Q: Which surface does this nanobody cover on its target, the addiction module toxin RelE from the Parcubacteria group?

A: The edge of a strand near the target's N-terminus, and the neighbouring helices, where hydrophobic side chains lie among charged ones. All structures and binding outcomes here are computed, and none has been measured.

Q: The target sequence is MQEWQVEFTGEAENGLAKFGRPIRRRIIDRLDWLAKNFNDATPLPLGGDWKGFFKLRIGNWRALYKIEFQRRIITVHYIDIRDKIYRRRK

The starting nanobody is QVQLQESGGGLVQAGGSLRLSCAASGTISNSYFMGWYRQAPGKEREFVATILGETVILYADSVKGRFTISRDNAKNTVYLQMNSLKPEDTAVYYCAVNSFSGGWNQPNNLYWGQGTQVTVSS

Folding the sequences together gives this model.
């Protein structure tokens, strides 16, 4: 049985690399939880300019992701604080 | 102490495939990642692929779509399936693990294997 896996875009990877170790670990642990529980999760869709994306809450941080059902891959596009992440240009 | 044993390297023609394995033995507790790095002659060791935690995967841009990393948690073994190999992939491939320190981009803080040679001929 293929498990869900998490991958990153270049921008999300760069964002992850800039966090300090405790925050980076918290983000990775939360993404692990998402992948392990994805079959039972209810993804939180975004609308408007963010249509097609889903959000994962990580304390005051948000991860915005897309889902590839055929490959069972969760692709993280952005990780930032709650107030900043929705101000990104397309 | 942690010991890492890579295997699966060899000589292959461009366009071919190889599967590398890295078995970890000794005391390993709560490793945050197991991954692969490579070093070509005259170059610095560079990141290839890693698994962070259990399900979070990172690839270097140069190998995305061609290489696949996987892990067998029961055997403390990580694999690197390398498809569509190019001469530029020629290098010694090293397995690495990190228990809690540093990120995947800080190779000086890793436990390293002895390496396995991959040679891709045109």
């Amino acid at each position: 049985m293929q498990e869900w896996q998490v991958e990153f875009t270049g921008e999300a990877e760069n964002g992850l690399a800039k966090f300090g170790r405790p925050i980076r670990r918290r983000i990775i642990d939360r993404l692990d939880w998402l992948a392990k529980n994805f079959n039972d999760a209810t993804p939180l869709p975004l609308g408007g300019d963010w249509k097609g994306f889903f959000k994962l809450r990580i304390g005051n941080w948000r991860a915005l992701y897309k889902i590839e059902f055929q490959r069972r891959i969760i692709t993280v596009h952005y990780i930032d604080i709650r107030d900043k992440i929705y101000r990104r240009r397309k | 102490q942690v010991q890492l044993q890579e295997s699966g390297g060899g000589l292959v023609q461009a366009g071919g495939s190889l599967r590398l394995s890295c078995a970890a033995s000794g005391t390993i507790s709560n490793s945050y990642f197991m991954g692969w790095y490579r070093q070509a002659p005259g170059k610095e060791r560079e990141f290839v692929a890693t698994i962070l935690g259990e399900t979070v995967i990172l690839y270097a841009d140069s190998v995305k779509g061609r290489f696949t990393i996987s892990r067998d948690n029961a055997k403390n073994t990580v694999y690197l399936q390398m498809n569509s190999l190019k001469p530029e992939d020629t290098a010694v491939y090293y397995c690495a693990v990190n228990s809690f320190s540093g990120g995947w981009n800080q190779p000086n803080n890793l436990y390293w294997g002895q390496g396995t040679q991959v040679t891709v001929s045109s």

With residues numbered sequentially along each chain, not by an antibody scheme, how do they meet?

A: The binder's CDR2 pairs backbone to backbone with target Val6 and packs against Phe8 and Ile28, while CDR3 reaches target Leu16, Ala17 and Arg25. Every swap is made in the binder, on the best design so far, called the parent.

Q: Take p.Ser101Trp with p.Gly102Pro, in CDR3. Ser101 has no steady contact, and Gly102 grazes target Arg24. Is predicted binding diminished?

A: No, it is enhanced, and this design becomes the parent. Trp101 packs against target Leu16, Ala17 and Arg24, while Pro102 still only grazes Arg24. The indole probably buries hydrophobic surface and proline may stiffen the loop, but their contributions can't be separated.

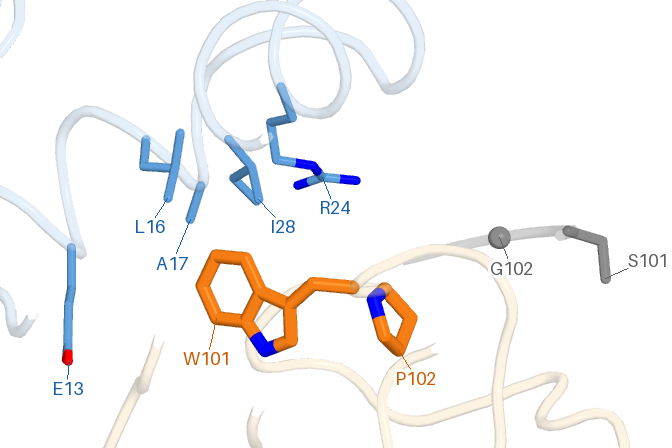
p.Ser101Trp and p.Gly102Pro near target Leu16, Ala17 and Arg24, with the old binder laid onto the new pose, old side chains gray, new ones orange and target residues blue. Each close-up shows one of several predicted models, with close polar atoms joined by dashes; a bond that most other predictions lack is treated as absent in the text.

Q: Consider p.Ile57Thr with p.Trp101Leu. Ile57, in CDR2, pairs its backbone with target Val6, and Trp101 covers Leu16, Ala17 and Arg24. Is predicted binding up, down or flat?

A: Sharply down, with no reliable placement of the binder. Leucine may be too small to replace the indole, or threonine too polar beside the strand; either swap could be responsible.

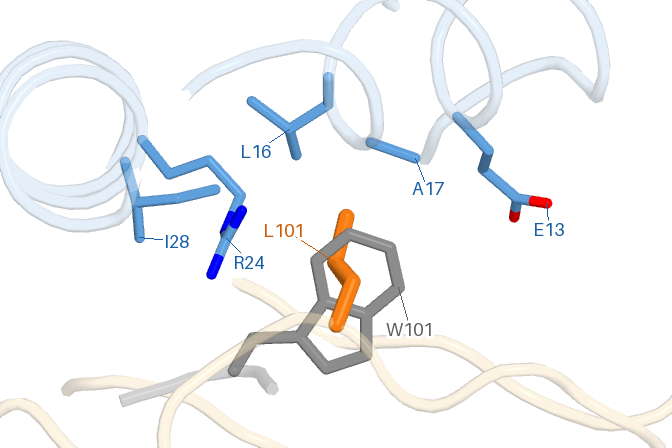
p.Trp101Leu with target Leu16, Ala17, Arg24 and Ile28.

Q: What of p.Ser99Ile with p.Phe100Asn, in CDR3? Ser99 makes a backbone hydrogen bond to target Arg25, and Phe100 rests on Arg21. An improvement or a regression?

A: Neither; it is predicted to perform on par, so the parent stays. Ile99 keeps the bond, which needs no particular side chain, and Asn100 only brushes Arg21. The phenyl ring seems to add little.

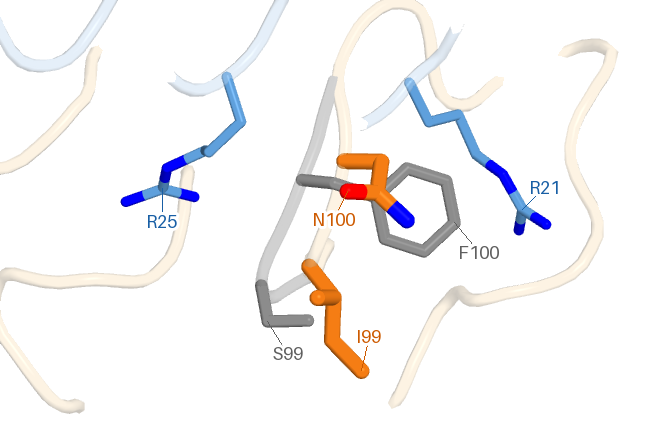
p.Ser99Ile and p.Phe100Asn with target Arg21 and Arg25.

Q: Further along CDR3 come p.Pro102Arg and p.Trp104Phe. Pro102 grazes target Arg24, while Trp104 packs on Glu13 and Ala17 and hydrogen-bonds to Asn14. Is the pair neutral?

A: No, it's predicted to be severely detrimental. Neither new residue holds a contact, and binder Lys64 loses its salt bridge to target Glu13. Phenylalanine lacks the indole's reach and hydrogen-bond donor, and arginine adds positive charge near Arg24. Either could explain it.

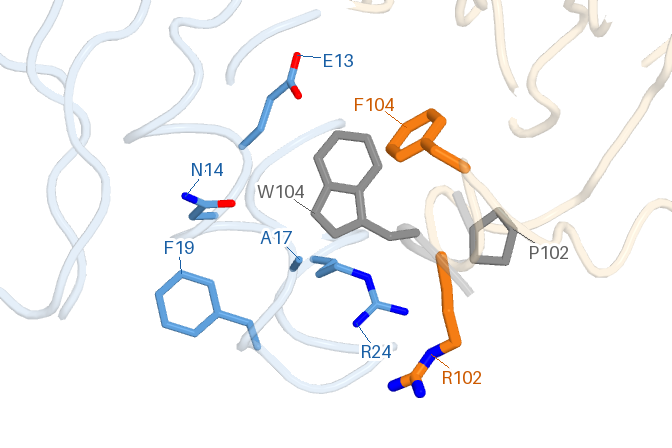
p.Pro102Arg and p.Trp104Phe with target Glu13, Asn14, Ala17 and Arg24.

Q: Now p.Thr55Ile with p.Phe100Tyr. Thr55, in CDR2, pairs with target Val6, hydrogen-bonds to Asp32 and packs on Glu3 and Ala35; Phe100 lies against Arg21. Would this bind better or worse than the parent?

A: Far worse in the prediction, which finds no dependable binding arrangement. Isoleucine has no hydroxyl to offer Asp32, making it the likelier cause, though the tyrosine isn't cleared.

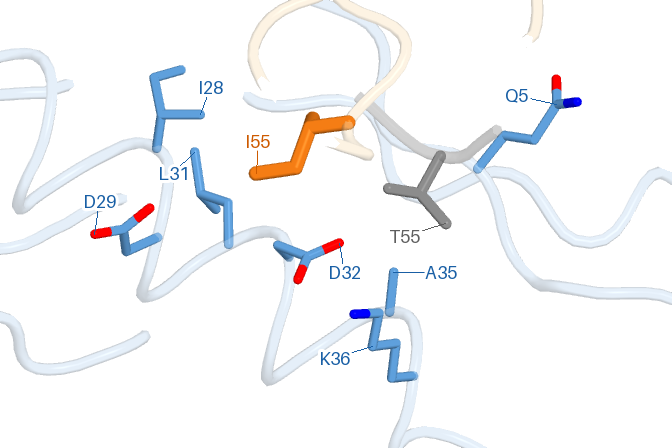
p.Thr55Ile with target Gln5, Asp32, Ala35 and Lys36.

Q: Take p.Ile57Gly with p.Ser99Leu. Both old residues make backbone hydrogen bonds, Ile57 with target Val6 and Ser99 with Arg25. Would this design outcompete the parent?

A: No, it is expected to lose badly. Gly57 still pairs with Val6, but Leu99 has no steady contact, and binder Glu54 loses its bond to target Gln5. Glycine may loosen the strand, or leucine may displace CDR3.

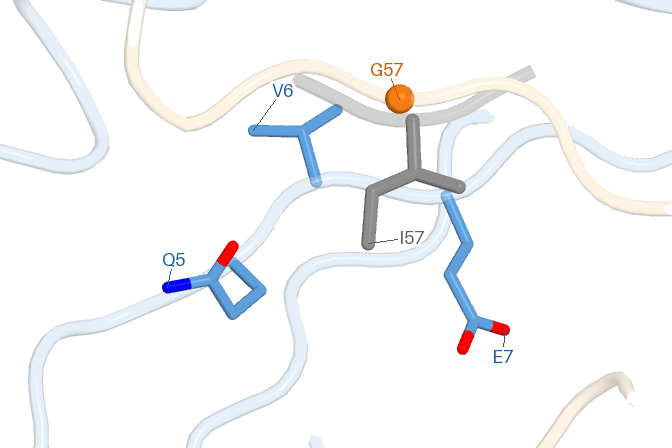
p.Ile57Gly with target Gln5, Val6 and Glu7.

Q: In CDR2, Leu58 packs against target Phe8 and Glu13. Is predicted binding diminished by p.Leu58Phe?

A: No, it is enhanced, and this is the new parent. Phe58 keeps both contacts and also reaches target Leu16 and Ile28. The larger ring appears to fill the hydrophobic space between strand and helices, outweighing a few contacts lost nearby.

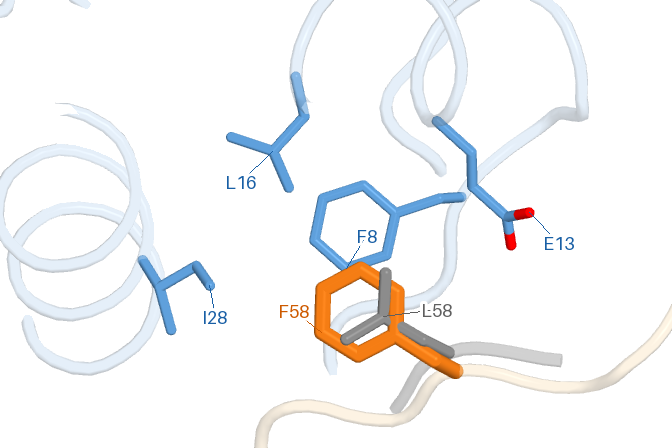
p.Leu58Phe with target Phe8, Glu13, Leu16 and Ile28.

Q: With Phe58 touching those four target residues, does p.Phe58Val send predicted binding up, down or flat?

A: Steeply down. Val58 retains Phe8 and Glu13 but falls short of Leu16 and Ile28. The order of phenylalanine, leucine, then valine suggests that this site rewards hydrophobic bulk.

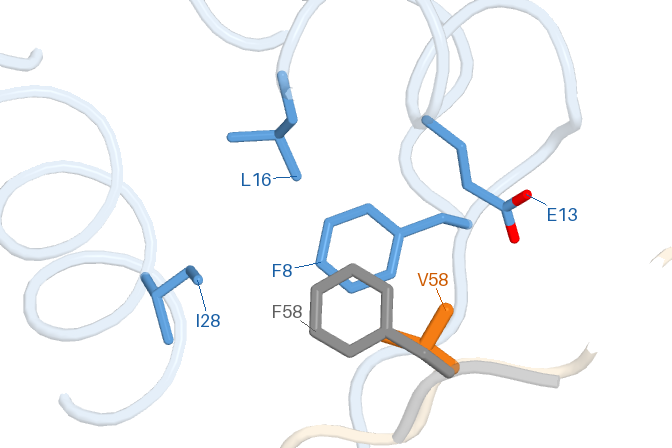
p.Phe58Val with target Phe8, Glu13, Leu16 and Ile28.

Q: Asn108, in CDR3, just skims target Arg21. Is p.Asn108Gln an improvement or a regression?

A: Neither; the prediction puts it level with the parent, which stays. Gln108 has no steady contact, so this position probably contributes little with either amide.

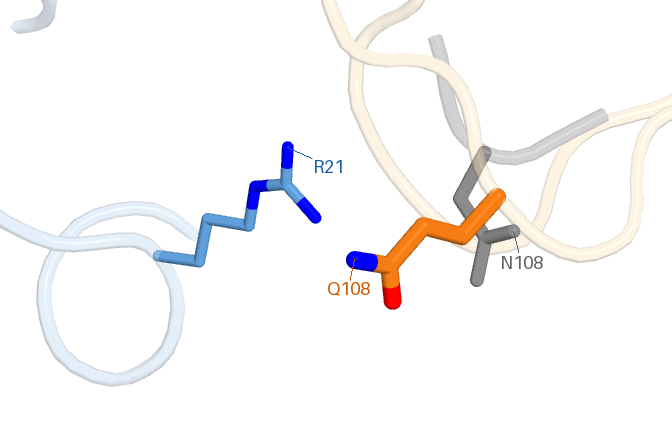
p.Asn108Gln with target Arg21.

Q: Consider p.Val56Gly with p.Phe100Val. Val56, in CDR2, packs on target Phe8 and Asp32, and Phe100 on Arg21. Is the change neutral?

A: No, it's predicted to be very detrimental, and the binder finds no convincing position. Glycine removes packing and adds flexibility in the middle of the paired strand, though this design alone can't assign the blame.

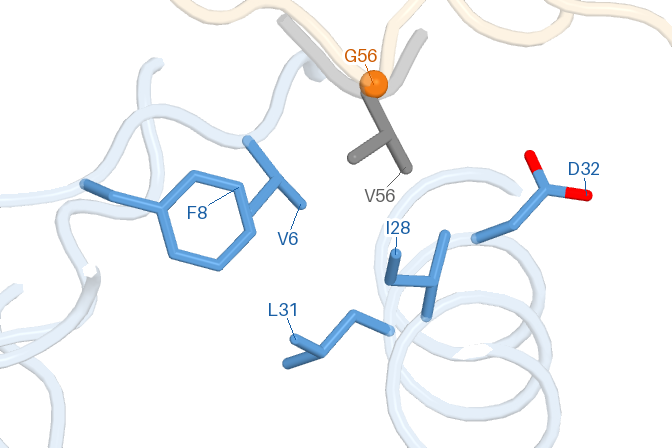
p.Val56Gly, laid onto the parent's pose, with target Val6, Phe8, Ile28 and Asp32.

Q: Would p.Phe100Val alone, replacing the ring that rests on target Arg21, bind better or worse than the parent?

A: Neither; predicted binding is about the same, and the parent is kept. Val100 makes no lasting contact, so the ring looks dispensable. That points to p.Val56Gly as the cause of the previous loss.

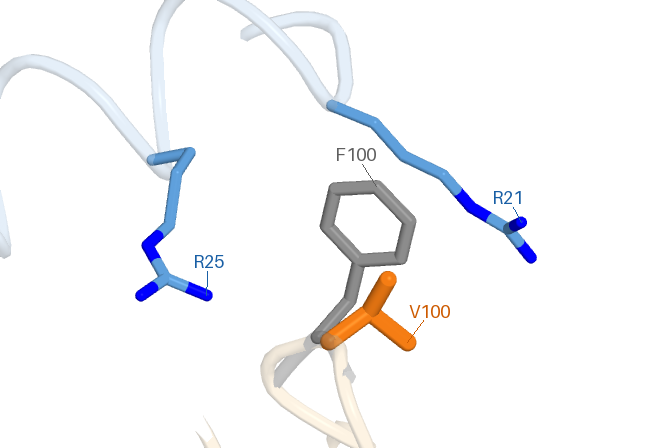
p.Phe100Val with target Arg21 and Arg25.

Q: Thr55 touches target Glu3 and Ala35 and hydrogen-bonds with Val6 and Asp32. Would p.Thr55Gly outcompete the parent?

A: No, it is expected to lose by a wide margin. Gly55 keeps only the backbone pairing with Val6, which apparently isn't enough. Both glycine and the earlier isoleucine lack threonine's hydroxyl, consistent with a need for the Asp32 bond, although shape may matter too.

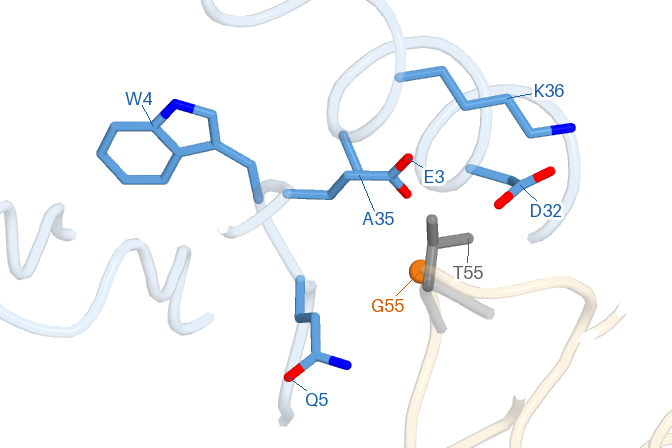
p.Thr55Gly with target Glu3, Gln5, Asp32 and Ala35.

Q: Val56 sits against target Phe8 and Asp32. Is predicted binding diminished by p.Val56Glu?

A: Yes, greatly, and no trustworthy complex emerges. Glutamate would probably bury a negative charge among hydrophobic residues and beside Asp32. Together with the glycine result, this suggests that position 56 needs nonpolar packing.

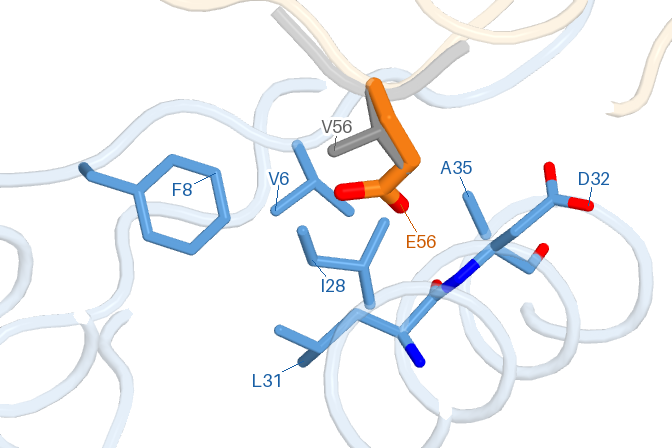
p.Val56Glu, laid onto the parent's pose, with target Phe8, Ile28, Leu31 and Asp32.

Q: In CDR3, take p.Phe100Asp with p.Leu110Phe. Phe100 leans on target Arg21, and Leu110 has no steady contact. Is predicted binding up, down or flat?

A: Up, and both swaps carry forward into a new parent. Asp100 still packs on Arg21 and adds a salt bridge to it, while Phe110 stays off the target. Charge pairing is a plausible reason, as the uncharged asparagine and valine designs gained nothing, but an indirect effect of Phe110 can't be excluded.

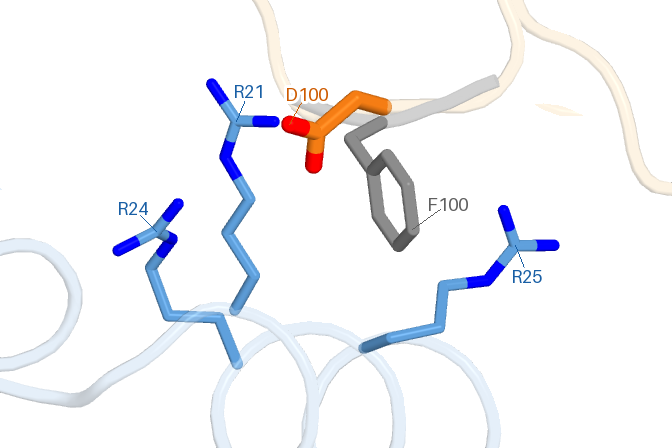
p.Phe100Asp with target Arg21, Arg24 and Arg25.

Q: In CDR1, consider p.Ser31Lys with p.Phe33Tyr. Ser31 has a backbone hydrogen bond to target Arg25, and Phe33 packs on Ile28. An improvement or a regression?

A: Neither; it is modelled on par, so the parent stands. Lys31 makes no steady contact, Tyr33 only grazes Ile28, and binder Ser99 also loses its bond to Arg25. These contacts seem to be secondary.

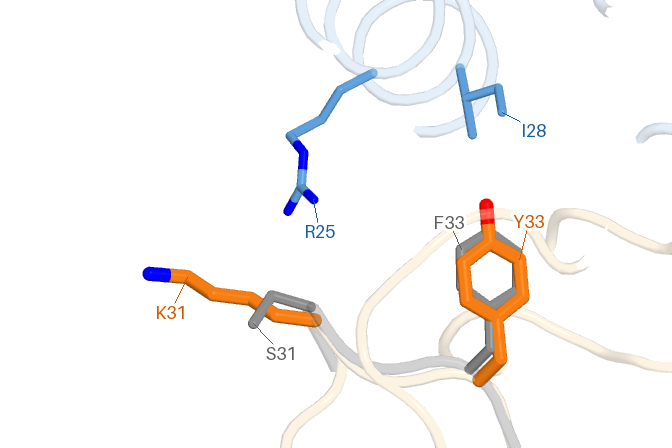
p.Ser31Lys and p.Phe33Tyr with target Arg25 and Ile28.

Q: Again starting from Ser31 and its bond to target Arg25, is p.Ser31Ile neutral?

A: Yes, predicted neutral, and it isn't adopted. Ile31 has no steady contact, but binder Tyr32 now packs on target Arg25 and hydrogen-bonds to Asp29. Binder Leu52 meets target Ile28 as Phe33 and Phe58 leave it. The gains and losses may simply cancel.

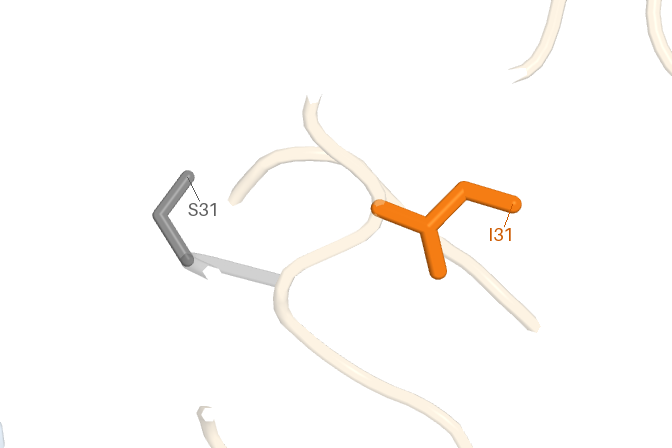
p.Ser31Ile, with the old binder laid onto the new pose and no target residue near enough to draw.

Q: Ile51, in CDR2, makes only a glancing contact with target Gln5. Would p.Ile51Arg bind better or worse than the parent?

A: Far worse, by prediction. Arg51 likewise just brushes Gln5, while binder Glu54 loses its bond to that residue and Thr55 gains contact with target Lys36. These small shifts don't explain the drop. Isoleucine here usually packs into the nanobody's own core, so arginine may unsettle CDR2.

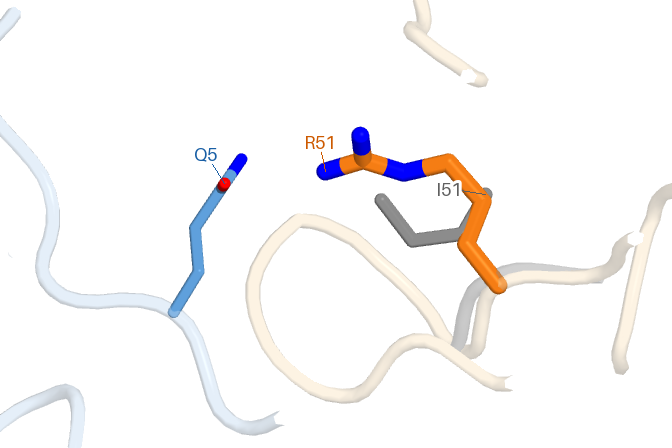
p.Ile51Arg with target Gln5.

Q: Which design comes out best overall?

A: The one combining p.Leu58Phe, p.Phe100Asp, p.Ser101Trp, p.Gly102Pro and p.Leu110Phe. It has a confidently modelled interface and is predicted to bind far better than the start.

Its sequence is QVQLQESGGGLVQAGGSLRLSCAASGTISNSYFMGWYRQAPGKEREFVATILGETVIFYADSVKGRFTISRDNAKNTVYLQMNSLKPEDTAVYYCAVNSDWPGWNQPNNFYWGQGTQVTVSS

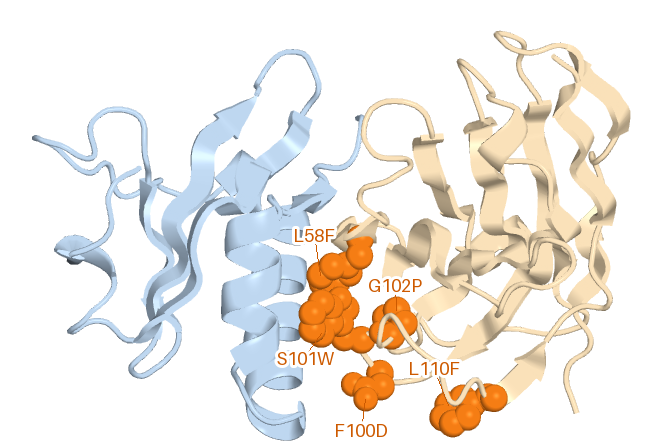
The whole final complex, with the target pale blue, the binder pale orange and side chains that differ from the start as orange spheres.

Q: So what does this target want from a binder?

A: The predictions favor a CDR2 that pairs with the strand at target Val6 and supports that pairing with fitting side chains: threonine at binder position 55 for target Asp32, a compact nonpolar valine at 56 against Phe8, and a large phenylalanine at 58 reaching Leu16 and Ile28.

In CDR3, they favor tryptophan at 101 over target Leu16, Ala17 and Arg24, followed by proline, and aspartate at 100 facing Arg21. Keeping binder Ile57 and Trp104 also looks prudent. All of that evidence comes from paired swaps, so it is less certain. Binder positions 31 and 108 tolerate the changes tried.

The predictions argue against glycine in the paired CDR2 strand, losing the hydroxyl at 55, a negative charge at 56, a small side chain at 58, and arginine at 51, even though that position hardly meets the target.